# Side-chain substitutions in a nanobody against a TPR repeat protein

The target was the tetratricopeptide TPR_2 repeat protein from Pseudanabaena sp. ABRG5-3.

Target sequence: MYFYLNPQPSYALPQQSPTLISSLDAAALYARGVQKQRKGDFKGAIADYTASIRLNPKNADAYFNRGFVNRIRELGGNL

Starting nanobody binder, numbered sequentially along the chain: DVQLVESGGGLVHPGGSLRLSCAASGRLVNFLLMGWFRQAPGKDREFVAAIRPRGGSTYYADSVQGRFTISRDNDKNSVYLQMNSLKPEDTAVYYCAASFVLTGNRRPSDYDYWGRGTQVTVSS

This is the structural model for those sequences.
């Protein structure tokens, strides 16, 4: 299921509310970023870690994981 | 593939010391988390120690605090466990573990890569 911050005023075909994304807490965003990183979705992981850090800037692990993913992308994805 | 290879296990008398080593193969980047677990006969695998990459944060099980020291050498992509004042209850297979993602320090689920283990036996 895809989440994004695009409001949809029409309700003829209900979709996930944009407020569902904004209601995720820092821990949930962090966990989702971890899942994306493990699956190789590095862009998605960075976005989730960044959003998690915005809500909880004291989670050092989120900074380390995001930094690691950025480094892997700079190295062409090689581990 | 990433492989972790432990060495340094053996038989030692109570009060003795051992140093375990674990080398990771074929990596351009270092793990974010490296650690040691152990499994004694008839018991679940348990956390021993963990270390983060910035020369800093180390974590120990209460049962080994003050006796064991974890360290890492990023140039050799290696992690070590200095085990002093060994006791019979330290007898176990010791496993090296590592991860490129941080989710915690102490649970087996925090680690994605595992070695095959090295036996440590503390006996008279």
């Amino acid at each position: 299921m895809y989440f994004y911050l695009n409001p949809q005023p029409s309700y003829a075909l209900p979709q996930q509310s944009p407020t569902l994304i904004s209601s995720l807490d820092a821990a949930a965003l962090y966990a989702r970023g971890v899942q994306k990183q493990r699956k190789g979705d590095f862009k998605g992981a960075i976005a989730d870690y960044t959003a998690s850090i915005r809500l909880n800037p004291k989670n050092a692990d989120a900074y380390f994981n995001r930094g690691f993913v950025n480094r892997i992308r700079e190295l062409g994805g090689n581990l | 593939d990433v492989q972790l290879v432990e060495s340094g296990g053996g038989l030692v008398h109570p009060g003795g010391s051992l140093r375990l080593s674990c080398a990771a193969s074929g990596r351009l980047v270092n793990f974010l988390l490296m650690g040691w677990f152990r499994q004694a006969p008839g018991k679940d695998r348990e956390f021993v120690a963990a270390i983060r990459p910035r020369g800093g944060s180390t974590y120990y099980a209460d049962s080994v605090q003050g006796r064991f020291t974890i360290s890492r050498d990023n140039d050799k992509n290696s992690v070590y466990l200095q085990m002093n004042s060994l006791k019979p209850e330290d007898t176990a297979v010791y496993y090296c573990a590592a991860s490129f993602v941080l989710t915690g320090n102490r649970r087996p689920s925090d680690y994605d890569y595992w070695g095959r283990g090295t036996q440590v036996t503390v006996s008279s």

All structures and changes in binding described here were computed, not measured.

1. The V29P, G104M, D112G variant was predicted to engage the target far less strongly than the starting design, which remained the running best. Binder Val29 had rested against target Phe68, Arg71 and Ile72, and binder Asp112 had formed a salt bridge with target Arg38. Proline and glycine preserved neither interaction, while position 104 made no lasting contact before or after. The binder also shifted, breaking the salt bridge from its Arg52 to target Asp61, and no single substitution could be blamed.

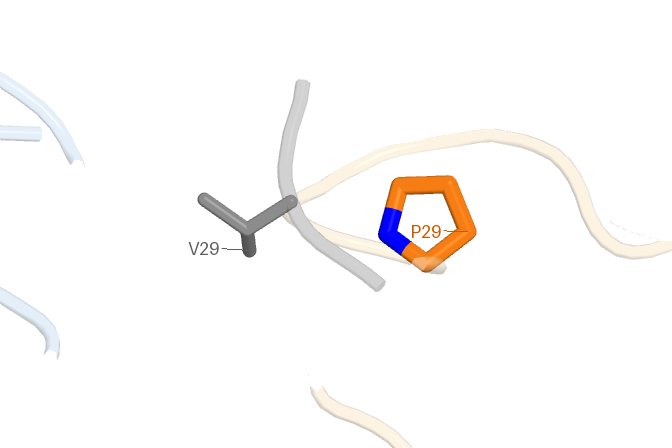
V29P with the old binder laid onto the new pose, colored as in all close-ups: old side chain gray, new one orange and target residues blue, though none is near enough to appear here. Each close-up shows one of several predicted models, with close polar atoms joined by dashes; only those that persist from model to model count as bonds in the text.

2. Per the model, F100M probably impaired recognition of the target severely. In the binder's CDR3 loop, Phe100 had lain against target Phe68 and Leu79 and made a backbone hydrogen bond to target Gln37. Methionine kept all but the Leu79 contact, yet binder Val29 also parted from target Phe68 and Ile72. A rigid ring may have organized this hydrophobic patch better than a flexible chain could.

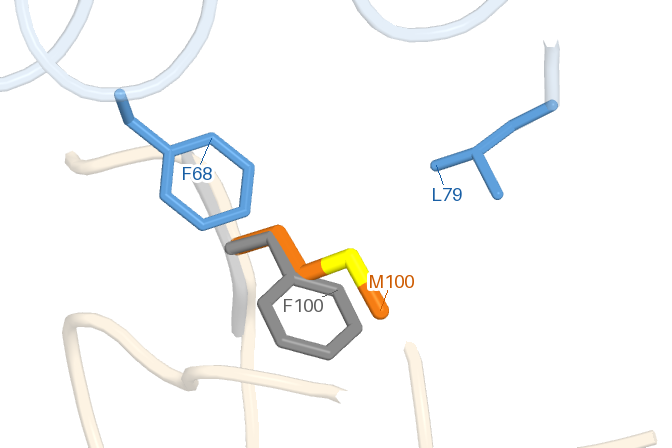
F100M beside target Phe68 and Leu79.

3. The R54H, F100L, Y113L variant was expected to show much weaker binding than the running best. It could not be placed reliably on the target, so its contacts were unknown. Binder Arg54 had made no stable contact and Tyr113 had only grazed target Leu79, leaving the loss of Phe100 as the likeliest, though unproven, cause.

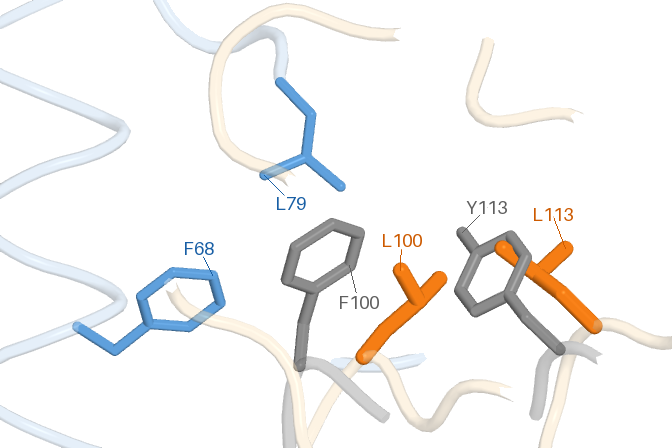
F100L and Y113L with target Phe68 and Leu79.

4. As a variant of the running best, F100K was a far weaker binder in the prediction. Lysine still touched target Phe68 but lost Leu79 and the backbone hydrogen bond to Gln37. In CDR1, binder Val29 and Leu32 left target Phe68 as binder Leu28 moved onto it. A flexible, charged side chain apparently suited this nonpolar surface poorly.

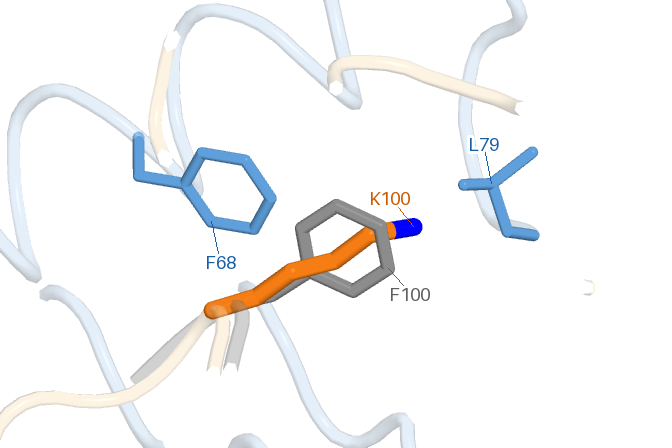
F100K next to target Phe68 and Leu79.

5. For L32G, F100I and S109N together, computed binding was much lower, and no dependable complex emerged. Binder Leu32 and Phe100 had both leaned on target Phe68, whereas binder Ser109 had merely brushed target Arg38. Removing one side chain and shrinking the other plausibly left the Phe68 ring poorly covered.

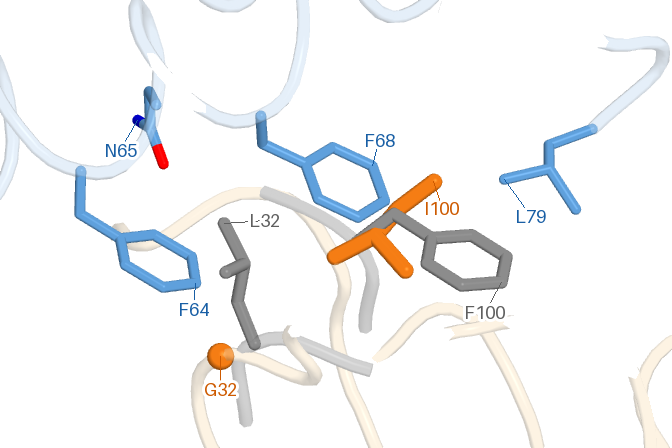
F100I and L32G with target Phe64, Asn65, Phe68 and Leu79.

6. R52K, F100S and Y113N greatly weakened predicted binding, leaving the binder's position uncertain. Lysine retained the charge with which binder Arg52 had paired with target Asp61, though not its geometry. Small, polar serine seemed unlikely to replace a ring against target Phe68 and Leu79, but the effects could not be separated.

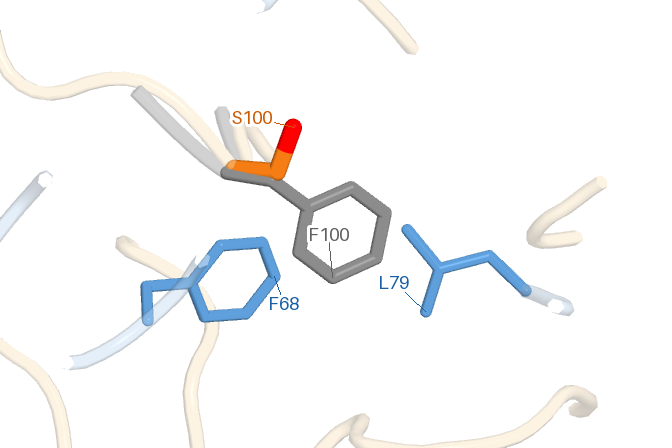
F100S near target Phe68 and Leu79.

7. The V29H, L102I, Y113F variant engaged the target more strongly in the model and became the running best. Binder His29 kept valine's contacts with target Phe68 and Ile72 and exchanged Arg71 for Leu75. Binder Ile102, like leucine, sat against target Asp61 and Phe64, with backbone hydrogen bonds to Tyr30 and Asn65. Binder Phe113 had no persistent contact, while binder Leu32 gained one with target Asn65. A closer fit may have explained the gain, but the credit belonged to the three substitutions jointly.

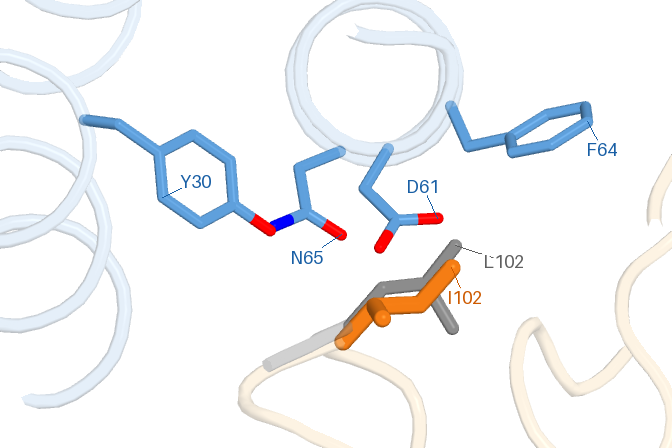
L102I among target Tyr30, Asp61, Phe64 and Asn65.

8. According to the model, L28F, L32F and R52N probably impaired recognition greatly. No trustworthy arrangement was found. Binder Leu28 had lacked a steady partner, but Leu32 had fitted against target Phe64, Asn65 and Phe68, where phenylalanine may have been too bulky. Neutral asparagine also could not maintain the salt bridge to target Asp61.

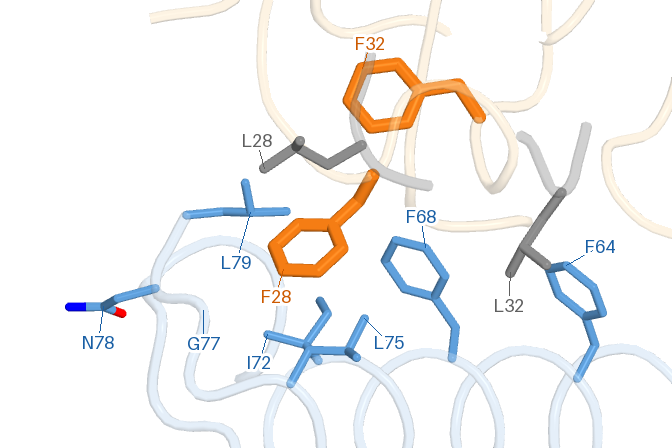
L28F and L32F with target residues including Phe64, Phe68, Ile72 and Leu75.

9. The L28V, T103E, D112Q variant was expected to bind on par with the running best and was not carried forward. Binder Gln112 lost the salt bridge to target Arg38, but binder Glu103 formed one with that same arginine while keeping threonine's contact with target Val34. Binder position 28 remained unengaged. One acidic partner for the arginine seemed to compensate for the other.

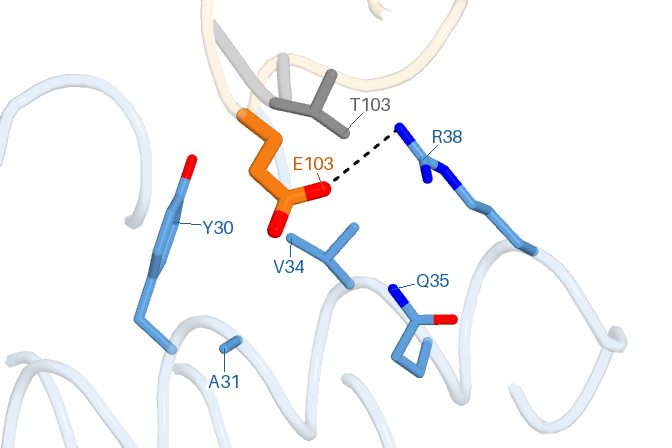
T103E with target Tyr30, Ala31, Val34, Gln35 and Arg38.

10. With H29V, F100N and T103I, the running best became a much weaker predicted binder, with no clear placement on the target. Valine had been workable at binder position 29 in the starting design, and isoleucine was chemically reasonable beside target Val34. Suspicion therefore fell mainly on polar asparagine replacing the ring that had met target Phe68 and Leu79.

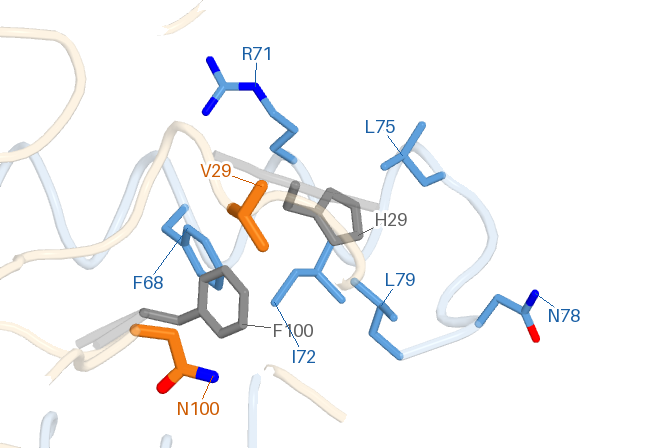
F100N and H29V with target residues including Phe68, Ile72, Leu75 and Leu79.

11. For P53V, F100Y and I102N, modelled binding was far lower, and the new contacts were unresolved. Binder Pro53 and Ile102 had both touched target Phe64, a ring that asparagine would probably cover poorly. Tyrosine added a hydroxyl to the side chain that had faced target Phe68 and Leu79. Whether tyrosine alone would have been tolerated remained unknown.

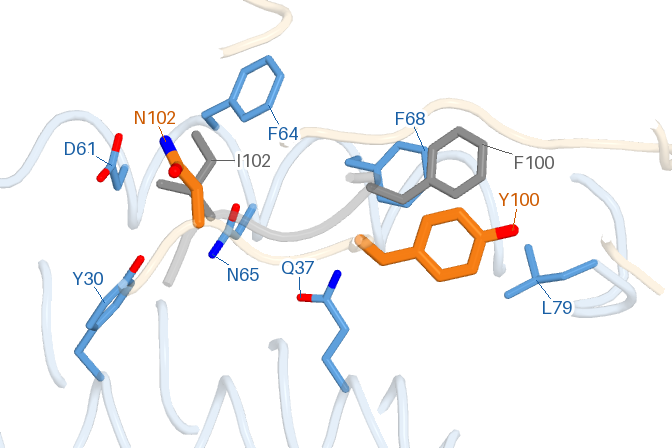
I102N and F100Y with target residues including Tyr30, Phe64, Asn65 and Phe68.

12. R52P sharply weakened predicted binding, and no credible complex was obtained. In CDR2, binder Arg52 had lain against target Asp61 and formed a salt bridge with it. Proline offered neither charge nor reach, and it may also have distorted the loop, so the loss could not be assigned to the salt bridge alone.

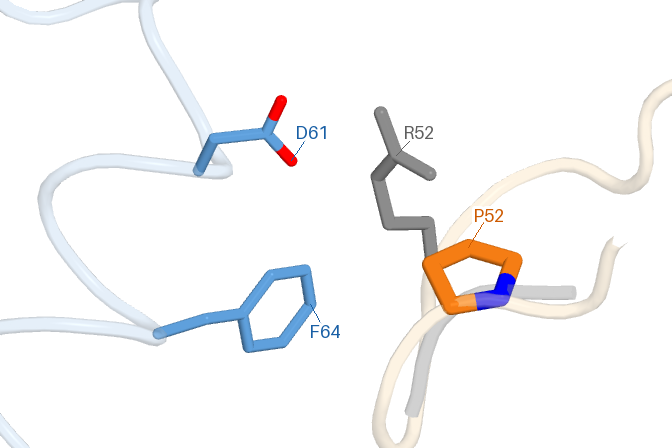
R52P laid onto the earlier design's pose, with target Asp61 and Phe64.

13. The H29I, P53T, S99K variant was computed to engage the target far less strongly than the running best did. Its orientation was undetermined. Binder His29 had contacted target Phe68, Ile72 and Leu75, and binder Pro53 had met target Phe64. Replacing proline may have loosened CDR2, while lysine could have been repelled by target Arg38, which binder Ser99 had just reached.

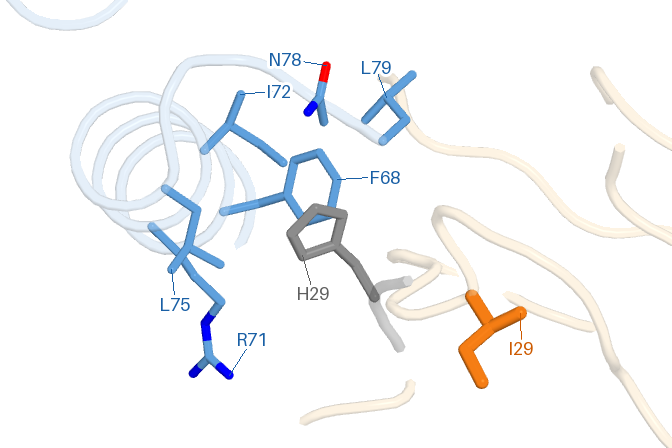
H29I laid onto the earlier design's pose, with target residues including Phe68, Ile72 and Leu75.

14. Per the model, H29Y, P53F and T103E probably cost much of the binder's recognition of the target. Binder Tyr29 kept histidine's partners and added target Leu79, and binder Glu103 again paired with target Arg38. Binder Phe53, however, only skimmed target Phe64, where proline had been seated. Losing proline may have mattered, but the contacts did not explain so large a decline.

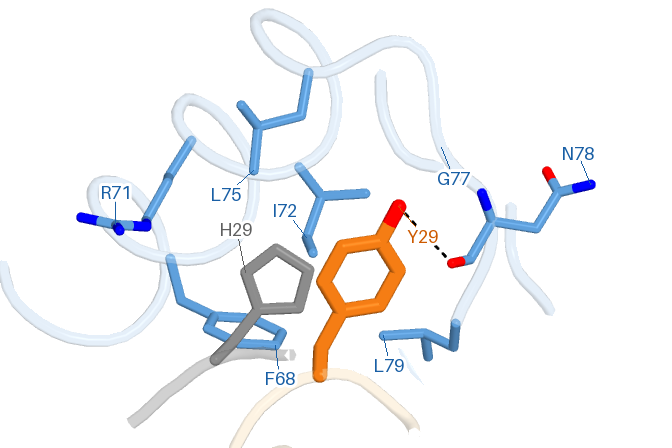
H29Y with target residues including Phe68, Ile72, Leu75 and Leu79.

15. The S99G, V101E, T103N variant was expected to bind far more weakly than the running best and could not be positioned with confidence. Binder Val101 had nestled against target Val34, Gln37 and Arg38, and binder Thr103 had shared target Val34. Burying glutamate there may have been costly despite the nearby arginine, and glycine may have made CDR3 too flexible.

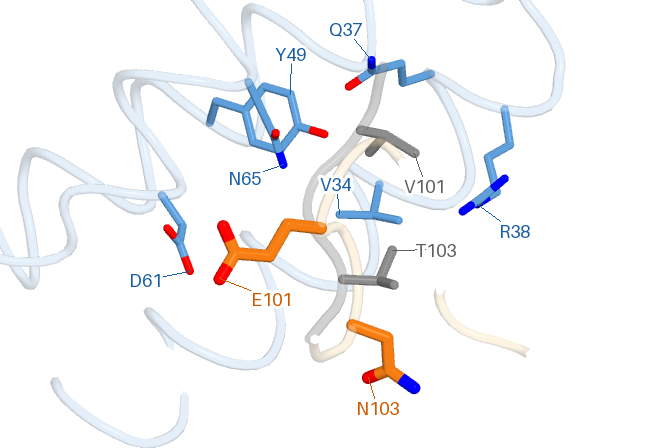
V101E and T103N laid onto the earlier design's pose, with target residues including Val34, Gln37 and Arg38.

16. As a variant of the running best, F100M with V101L and D112S was a far weaker binder in the model, and its bound geometry was unclear. F100M had already been damaging alone in the starting design. In addition, leucine may have crowded the site at target Val34, Gln37 and Arg38, and serine lacked the charge to pair with that arginine.

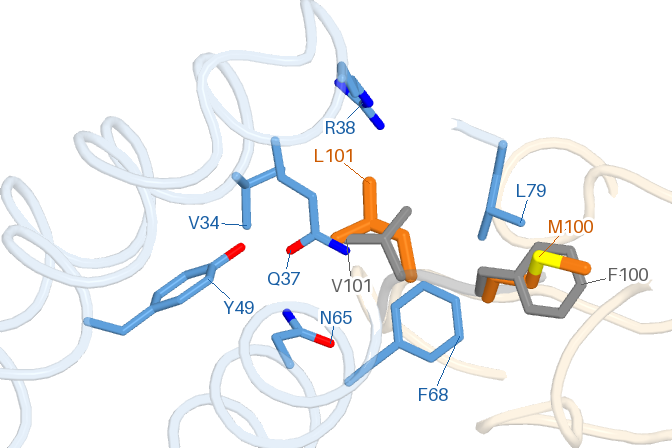
V101L and F100M with target residues including Val34, Gln37, Arg38 and Phe68.

17. For T103Y, predicted binding was higher, and this variant became the running best. Binder Thr103 had touched only target Val34, whereas tyrosine kept that contact and extended across target Tyr30 and Ala31. As the sole substitution, it accounted for the gain, probably because its broad ring covered more of the helix's nonpolar surface.

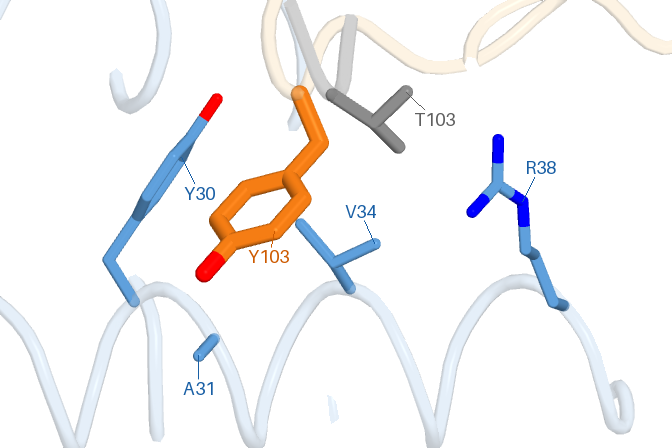
T103Y with target Tyr30, Ala31, Val34 and Arg38.

The overall best design carried V29H, L102I, T103Y and Y113F and was predicted to bind far better than the starting design, with a confidently modelled interface.

Final sequence: DVQLVESGGGLVHPGGSLRLSCAASGRLHNFLLMGWFRQAPGKDREFVAAIRPRGGSTYYADSVQGRFTISRDNDKNSVYLQMNSLKPEDTAVYYCAASFVIYGNRRPSDYDFWGRGTQVTVSS

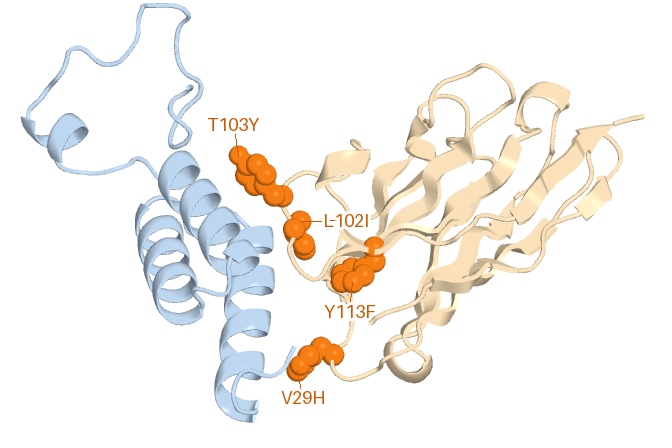
The whole final complex, with the target pale blue, the binder pale orange and side chains that differ from the start as orange spheres.

The predictions favored a binder that covered the target's hydrophobic helical surface with CDR3. That meant phenylalanine at binder position 100 against target Phe68, compact valine at 101 against target Val34, a branched aliphatic residue at 102 against target Phe64, and tyrosine at 103 across target Tyr30, Ala31 and Val34. Backbone hydrogen bonds tied this loop to target Tyr30, Gln37 and Asn65. Binder His29, Leu32 and Pro53 completed the cover over target Phe64, Phe68 and Ile72.

They also favored complementary charges: binder Arg52 for target Asp61, and an acidic residue for target Arg38, supplied from binder position 112 or, in one comparable variant, 103. The clearest things to avoid were methionine or lysine at binder position 100 and proline at 52. Every other replacement of Phe100 also fared poorly, as did polar residues at 101 or 102 and replacements of Leu32 or Pro53, but these appeared only in combinations, so their individual costs remained uncertain.